# Minibinder design against a bacterial DUF1844 protein

## The target and its site

The target was a bacterial DUF1844 domain-containing protein, and the sequence used may represent a single domain of it.

Target sequence: MEHNDRNDQLFQGLVFQYQQMTMMALGKISRPEGGIQSNLEEASLYIDLLAMIEEKTRGNLSGPLHRFITQTLQDLRLNFVDETQRARAAANGSPDESDAESGDTPQG

Starting binder sequence: SREEALRKLLELTREQLEYVIRIYRRSVAEGIPPGRRIFSREMVEAGVSWYRLLKREYEKMKA

Here is the predicted structure of the unmutated complex.
Amino acid sequence: MEHNDRNDQLFQGLVFQYQQMTMMALGKISRPEGGIQSNLEEASLYIDLLAMIEEKTRGNLSGPLHRFITQTLQDLRLNFVDETQRARAAANGSPDESDAESGDTPQG
Amino acid sequence: SREEALRKLLELTREQLEYVIRIYRRSVAEGIPPGRRIFSREMVEAGVSWYRLLKREYEKMKA
């Protein structure tokens, strides 16, 4: 009885931590040491690890916990795609970058 | 020590949770739709549940 509650809380904590690590790696929240630093390879690794955890626990979770981890994975994957597309668009530059050419915004 | 390590983890988790709640509240105030928020209500609740577990473990170790 209490063991079920404890394991549920541990599992929720595990999912919470992976979501935090992934959002940090996506550059959506600051890291504890400070600053926003994105690393899409790192984010992809955390999503893959959480997906492995979902697969290994399939059939052994309560309905609410199963929905929690699967919904979290879906949300993280959507965020990963969004950030990948944002990085791709930034690398291609703005369509009117050449017109101004004062060089005021040198970002890629 | 185990007690010191758990105390530090509890403190870090509390700070992490406070940050999460602040961002969640800001997202609500800014009208960001639930599906676009960095943290869902369910994720905030998971963080609270995790913090409560760590707090209980720490109190057991001190007793």

The site ran along a target helix from Arg6 to Met23, and included a loop around Ile29 and the helical residue Phe68. The 63-residue binder faced it with two helices and the loop between them. None of these binders was made or tested, and all structures and binding effects were computed.

Each design was built from, and compared with, the best sequence so far, called the parent sequence. All mutations were in the binder, and residues belong to the binder unless labelled as the target's.

## The binder loop and the middle of helix 2

Introduced into the starting sequence, arginine 36 to proline, methionine 43 to arginine, alanine 46 to proline and leucine 53 to glycine produced a large predicted loss in binding. No reliable complex emerged. Arg36 had made no lasting contact, but Met43 had lain against target Phe16, Gln19, Phe68 and Thr72, Ala46 against target Gln12 and Phe68, and Leu53 against target Gln9 and Leu10. A charge among aromatic rings could have been costly, as could proline and glycine within a helix.

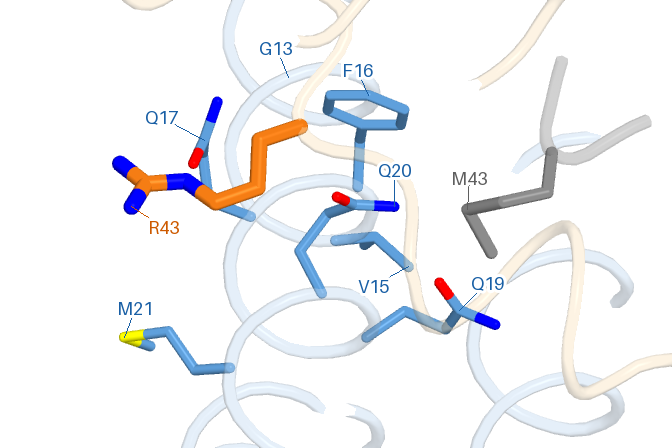
Methionine 43 to arginine, overlaid on the parent pose near target Phe16, Gln19 and Gln20, with the old side chain gray, the new one orange and target residues blue. Throughout, dashed lines are the polar contacts of just the one model drawn; some don't hold up in repeat predictions, and the text doesn't count them.

Upon mutation of glutamine 16 to lysine, isoleucine 38 to leucine, phenylalanine 39 to alanine and methionine 43 to leucine, the complex was predicted to form less readily. Its geometry was uncertain. In the parent, Gln16 hydrogen-bonded to target Gln17, while in the loop Ile38 touched target Met23 and Ile29, and Phe39 touched target Gln19, Gln20 and Ile29. Removing that ring may have left a gap, though the individual effects could not be separated.

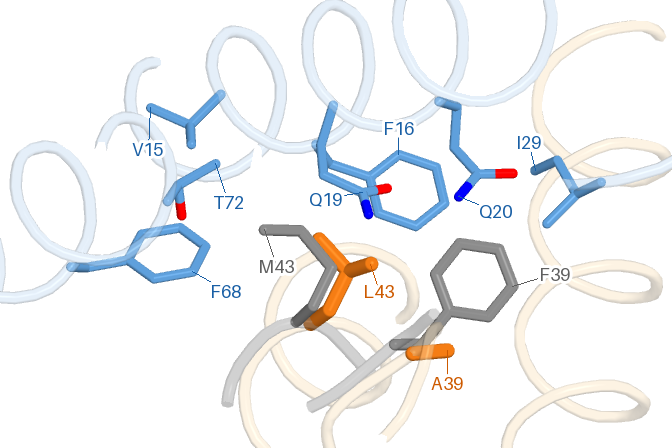
Methionine 43 to leucine and phenylalanine 39 to alanine, with target Phe16, Gln19, Ile29 and Phe68.

Once isoleucine 23 to leucine, isoleucine 38 to valine, phenylalanine 39 to serine and alanine 46 to glutamine were made, the modelled binder gripped the target far more loosely than the parent sequence did. It had no dependable pose. Ile23, Ile38 and Phe39 had all met target Ile29, so the design probably thinned that hydrophobic cluster. Glutamine may also have crowded the space Ala46 filled beside target Phe68.

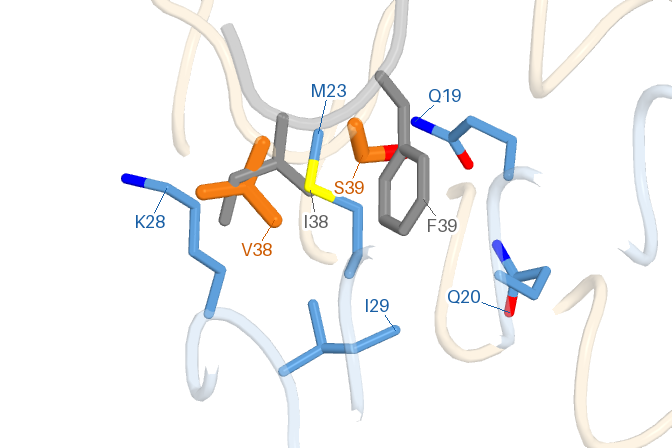
Isoleucine 38 to valine and phenylalanine 39 to serine, overlaid on the parent pose near target Gln19, Met23 and Ile29.

Grafting methionine 43 to leucine alone onto the parent sequence greatly improved its predicted grip. Leu43 kept the contacts with target Phe16, Gln19 and Phe68 but no longer reached target Thr72. Val20 gained contact with target Gln20 and Ser49 gained a backbone hydrogen bond with target Gln9, while Tyr19 lost its hydrogen bonds to target Ser30. The shorter, less flexible leucine may have let the helices settle more closely. This design became the parent sequence, and it suggested that the earlier loss involving Leu43 came from the accompanying mutations.

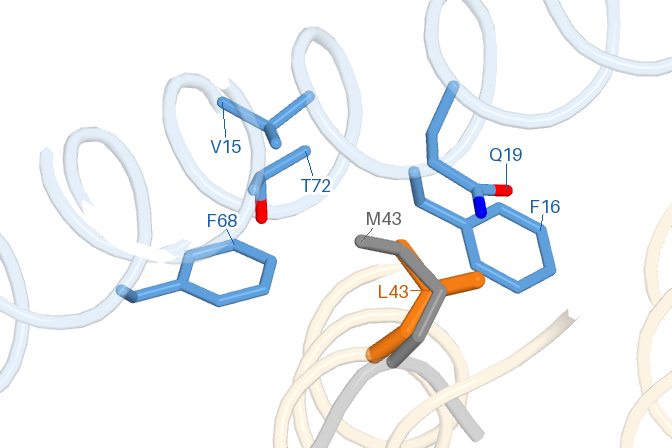
Methionine 43 to leucine, with target Phe16, Gln19, Phe68 and Thr72.

## Helix 1 and the later turns of helix 2

In the new parent sequence, tyrosine 19 to phenylalanine produced a large loss in predicted binding. Either ring rested on target Ile29, but Ile38 lost that same partner, Val20 left target Gln20, and the Ser49 backbone bond to target Gln9 disappeared. The hydroxyl evidently mattered, although it made no steady hydrogen bond to the target in this parent, so its role remained unclear.

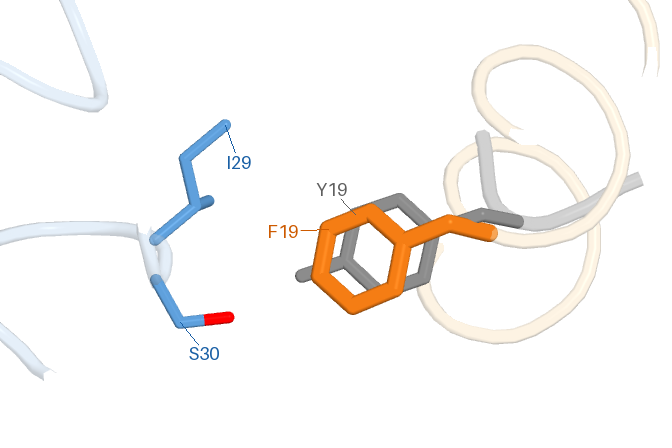
Tyrosine 19 to phenylalanine, with target Ile29 and Ser30.

With glutamine 16 to histidine, glutamate 45 to glutamine, arginine 52 to lysine and leucine 53 to isoleucine, the modelled complex formed much less readily. The binder could not be placed with confidence. Glu45 and Arg52 had only grazed the target, which made the other positions likelier causes. Histidine may not have reproduced the fit of Gln16 against target Phe16 and Gln17, and isoleucine branches closer to the backbone than Leu53 did.

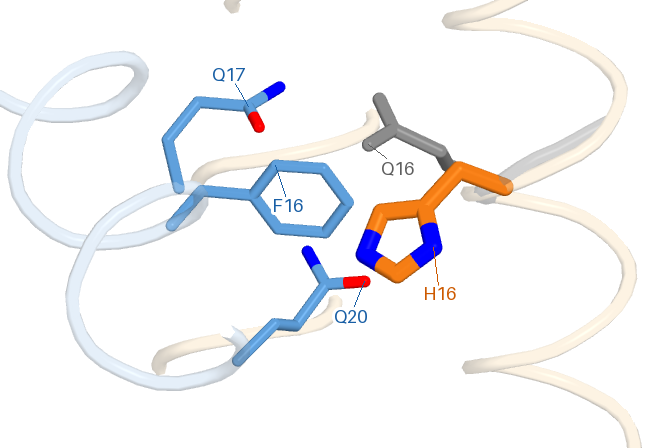
Glutamine 16 to histidine, overlaid on the parent pose near target Phe16, Gln17 and Gln20.

After leucine 53 to tyrosine, the binder was expected to hold the target far more loosely than the parent sequence did. Tyr53 kept target Gln9 and Leu10 and also reached target Arg6. Further along, however, Val20 and Phe39 lost target Gln20, and Ile38 lost target Ile29. The bulkier ring may have shifted the binder, trading a local contact for poorer packing elsewhere.

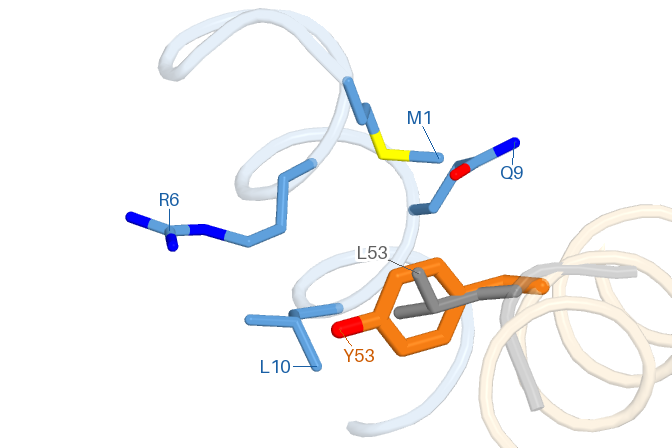
Leucine 53 to tyrosine, with target Arg6, Gln9 and Leu10.

Grafting arginine 52 to glutamate onto the parent sequence greatly loosened its computed grip. Arg52 had just brushed target Gln9, and Glu52 had no stable partner. Leu12 picked up target Pro32 and Ser49 gained a hydrogen bond to target Gln9, but Val20 lost target Gln20, and Ile38 lost both target Met23 and its backbone bond to target Gln19. The local contacts did not explain these distant changes.

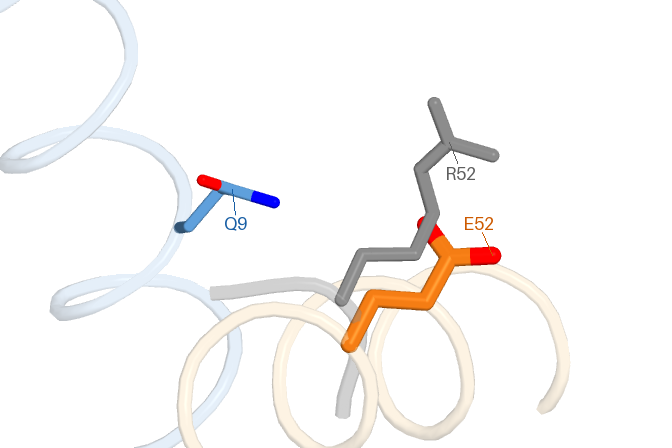
Arginine 52 to glutamate, with target Gln9.

## Around target Phe16 and Ile29

Introduced together, glutamine 16 to leucine, leucine 17 to glycine, tyrosine 19 to phenylalanine and leucine 43 to tyrosine produced a large predicted loss in binding. No trustworthy pose resulted. Gln16, Leu17 and Leu43 had all touched target Phe16, so much of the packing around that ring changed at once. Leucine also could not replace the Gln16 hydrogen bond to target Gln17, and Phe19 had already been unfavorable alone.

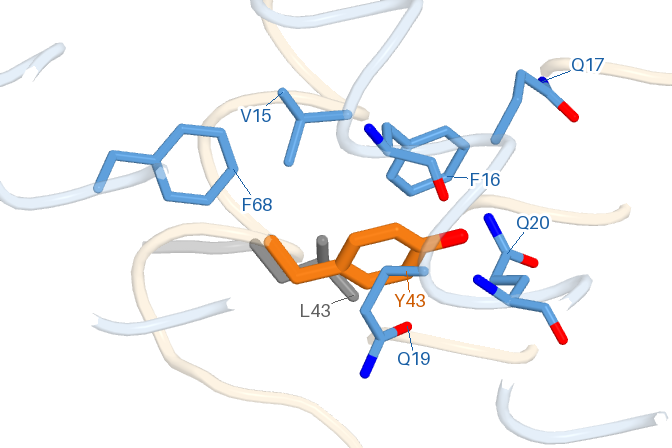
Leucine 43 to tyrosine, overlaid on the parent pose near target Phe16, Gln19 and Phe68.

Upon mutation of isoleucine 38 to leucine, the complex was predicted to form less readily. Leu38 still touched target Met23 but lacked the contact with target Ile29 and the backbone bond to target Gln19. Phe39 lost target Gln20 and Ile29, and Val20 lost target Gln20, although Leu12 gained target Pro32. Since the two side chains are equal in size, the branching of isoleucine probably helped to position the loop.

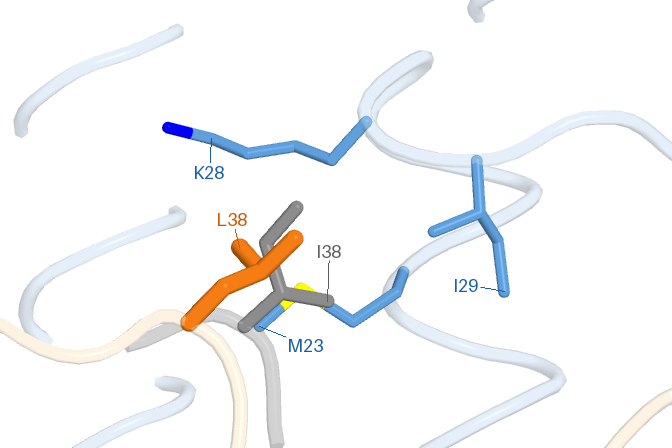
Isoleucine 38 to leucine, with target Met23, Lys28 and Ile29.

Once threonine 13 to valine was made in helix 1, the modelled binder gripped far more loosely than the parent sequence did. Thr13 had no regular partner, and Val13 only skimmed target Gln17. Trp50 gained contact with that glutamine, while Val20 lost target Gln20 and Ile38 lost target Gln19 and Met23. The loop seemed to have been displaced, for reasons the contacts did not reveal.

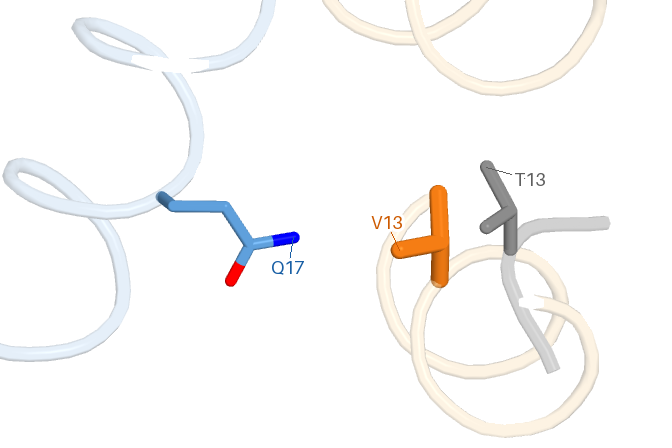
Threonine 13 to valine, with target Gln17.

Placing leucine 43 to phenylalanine in the parent sequence sharply loosened its predicted grip. The design had no credible bound arrangement. Leu43 had fitted among target Phe16, Gln19 and Phe68, a space that also accepted methionine. A rigid ring was probably too bulky there, despite having aromatic neighbors.

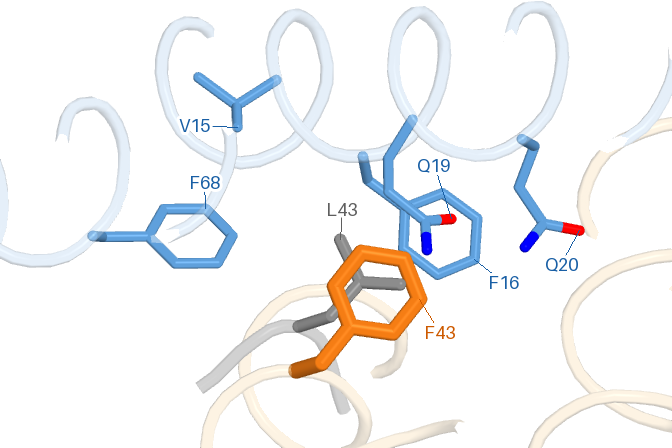
Leucine 43 to phenylalanine, with target Phe16, Gln19 and Phe68.

Introduced into the parent sequence, phenylalanine 39 to leucine produced a large loss in computed binding. The pose again became uncertain. Phe39 had spanned target Gln19, Gln20 and Ile29, and this surface seemed to need a broad, flat side chain as well as a hydrophobic one. That reading also fitted the earlier designs with alanine or serine here.

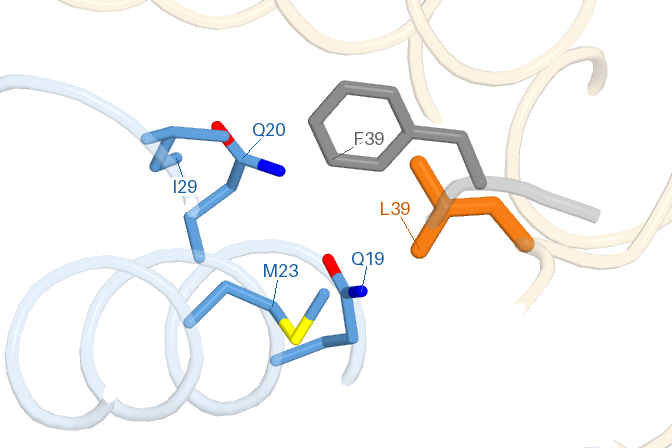
Phenylalanine 39 to leucine, with target Gln19, Gln20, Met23 and Ile29.

## The helical faces and their edges

Upon mutation of threonine 13 to valine, tryptophan 50 to tyrosine, arginine 52 to glutamate and lysine 62 to leucine, the complex was predicted to form more readily. Trp50 had covered target Leu10 and Gly13, whereas Tyr50 kept only the glycine, and Ser49 gained a hydrogen bond to target Gln9. Val13 and Glu52 lightly touched target Gln17 and Gln9 respectively, and position 62 stayed out of the interface.

Val13 and Glu52 had each been strongly unfavorable alone, so their effects depended on context. The smaller ring at position 50 may have accommodated them, but no design isolated it. All four mutations were carried into the new parent sequence.

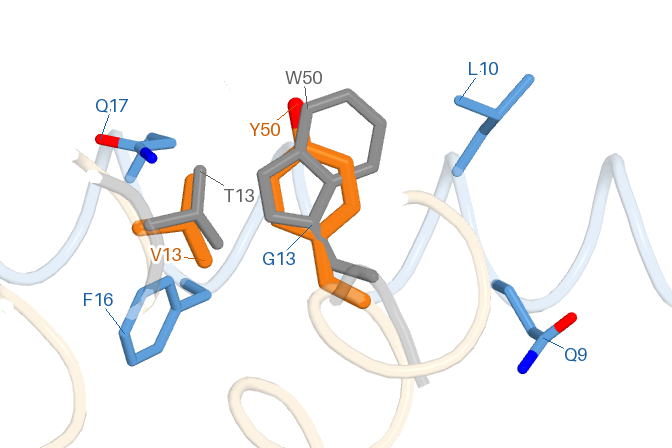
Tryptophan 50 to tyrosine and threonine 13 to valine, with target Gln9, Leu10, Gly13 and Gln17.

With valine 13 to isoleucine, arginine 26 to threonine, isoleucine 38 to serine and glutamate 57 to methionine, the binder was expected to grip far more loosely than the parent sequence did. Ser38 made none of the contacts of Ile38, Met57 could not keep the salt bridge to target Arg6, and position 26 remained without a partner. Ile13 pressed against target Gln17, while Gln16 lost its hydrogen bond there and Leu17 left target Phe16. New contacts, including Gln16 with target Gln20, apparently did not compensate.

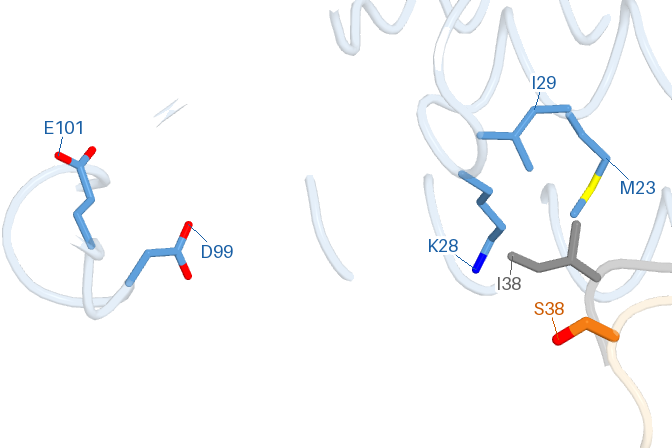
Isoleucine 38 to serine, with target Met23, Lys28 and Ile29.

Grafting leucine 53 to asparagine onto the parent sequence greatly weakened its predicted grip. No well-defined complex remained. In this parent, Leu53 lay against target Arg6, Gln9 and Leu10. Asparagine is similar in shape but polar and less suited to helices, so this result and the tyrosine design suggested a need for a medium-sized nonpolar residue.

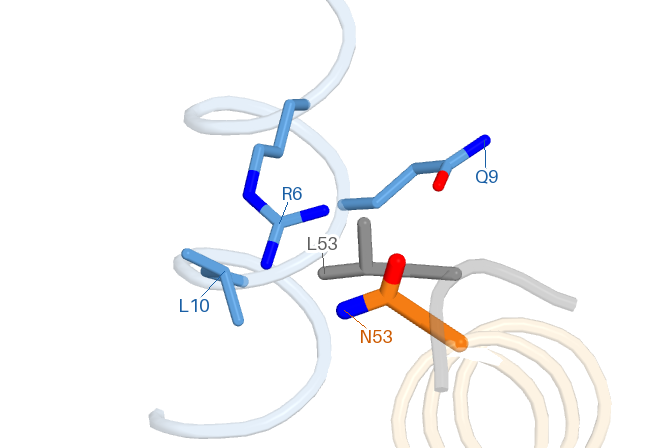
Leucine 53 to asparagine, with target Arg6, Gln9 and Leu10.

Introduced into helix 1, glutamate 15 to glycine produced essentially no net change in predicted binding. Neither residue made a persistent contact with the target, which probably explained the tolerance, even though glycine tends to destabilize helices. The parent sequence was retained.

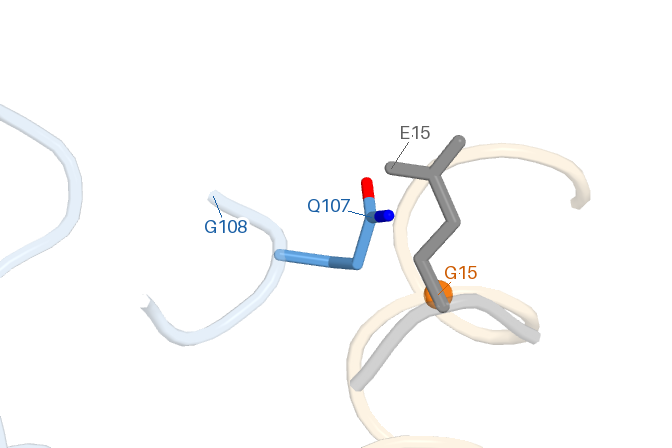
Glutamate 15 to glycine, with target Gln107 and Gly108.

Upon mutation of isoleucine 38 to leucine, glutamate 52 to glutamine, leucine 53 to glutamate and glutamate 57 to aspartate, the modelled complex formed much less readily. Its pose was unreliable. Glu52 had been peripheral, but Leu38 had been unfavorable before, and Glu53 put a charge where leucine had met target Leu10. The shorter Asp57 may also have struggled to reach target Arg6.

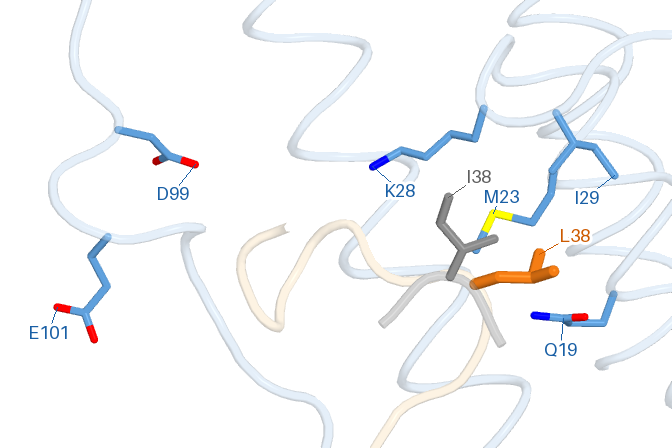
Isoleucine 38 to leucine, with target Gln19, Met23 and Ile29.

Once valine 20 to tyrosine, phenylalanine 39 to asparagine, leucine 43 to threonine and serine 49 to alanine were made, the predicted grip was far looser than that of the parent sequence. The binder found no convincing position. Tyrosine may have crowded target Phe16 and Gln20, where Val20 had sat. The design also put small polar residues at two hydrophobic anchors and removed the hydroxyl of Ser49, which had hydrogen-bonded to target Gln9 and Gln12.

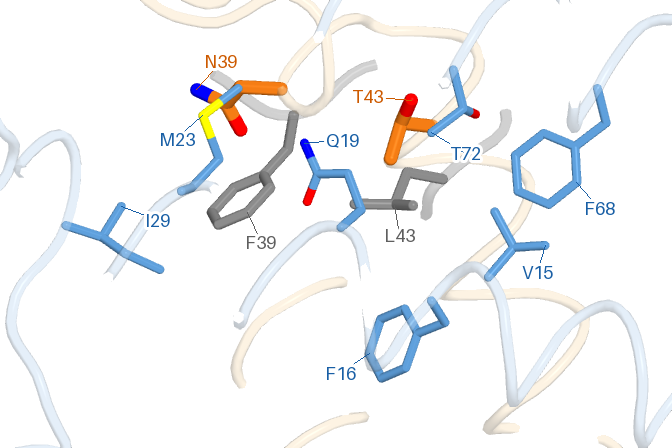
Leucine 43 to threonine and phenylalanine 39 to asparagine, overlaid on the parent pose near target Phe16, Gln19, Ile29 and Phe68.

## The whole interface

The best design carried methionine 43 to leucine, threonine 13 to valine, tryptophan 50 to tyrosine, arginine 52 to glutamate and lysine 62 to leucine. It was predicted to bind far better than the starting binder, with a confidently modelled interface.

Final binder sequence: SREEALRKLLELVREQLEYVIRIYRRSVAEGIPPGRRIFSRELVEAGVSYYELLKREYEKMLA

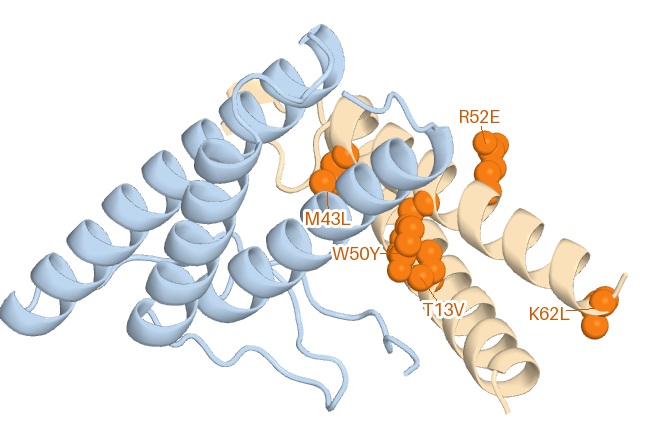
The final complex, with the target pale blue, the binder pale orange and side chains that differ from the start shown as orange spheres.

The predictions favored closely fitted hydrophobic side chains along this target. Single mutations supported leucine at position 43 against target Phe16 and Phe68, and leucine at 53 against target Gln9 and Leu10. Around target Ile29, they supported isoleucine at 38, phenylalanine at 39 and tyrosine at 19.

The best model also kept the small Val20 and Ala46 in the interface, with Tyr50 over target Gly13. Its polar links joined Gln16 to target Gln17, Ser49 to target Gln9 and Gln12, Arg56 to target Gln9, and Glu57 to target Arg6. None of these binder residues was varied alone, so their importance was less certain.

The predictions argued against aromatic rings at 43 or 53, a polar residue at 53, a smaller side chain at 39, and even subtle swaps at 19 or 38. They favored valine at 13 and glutamate at 52 only as a set with Tyr50 and Leu62, and disfavored adding either one alone.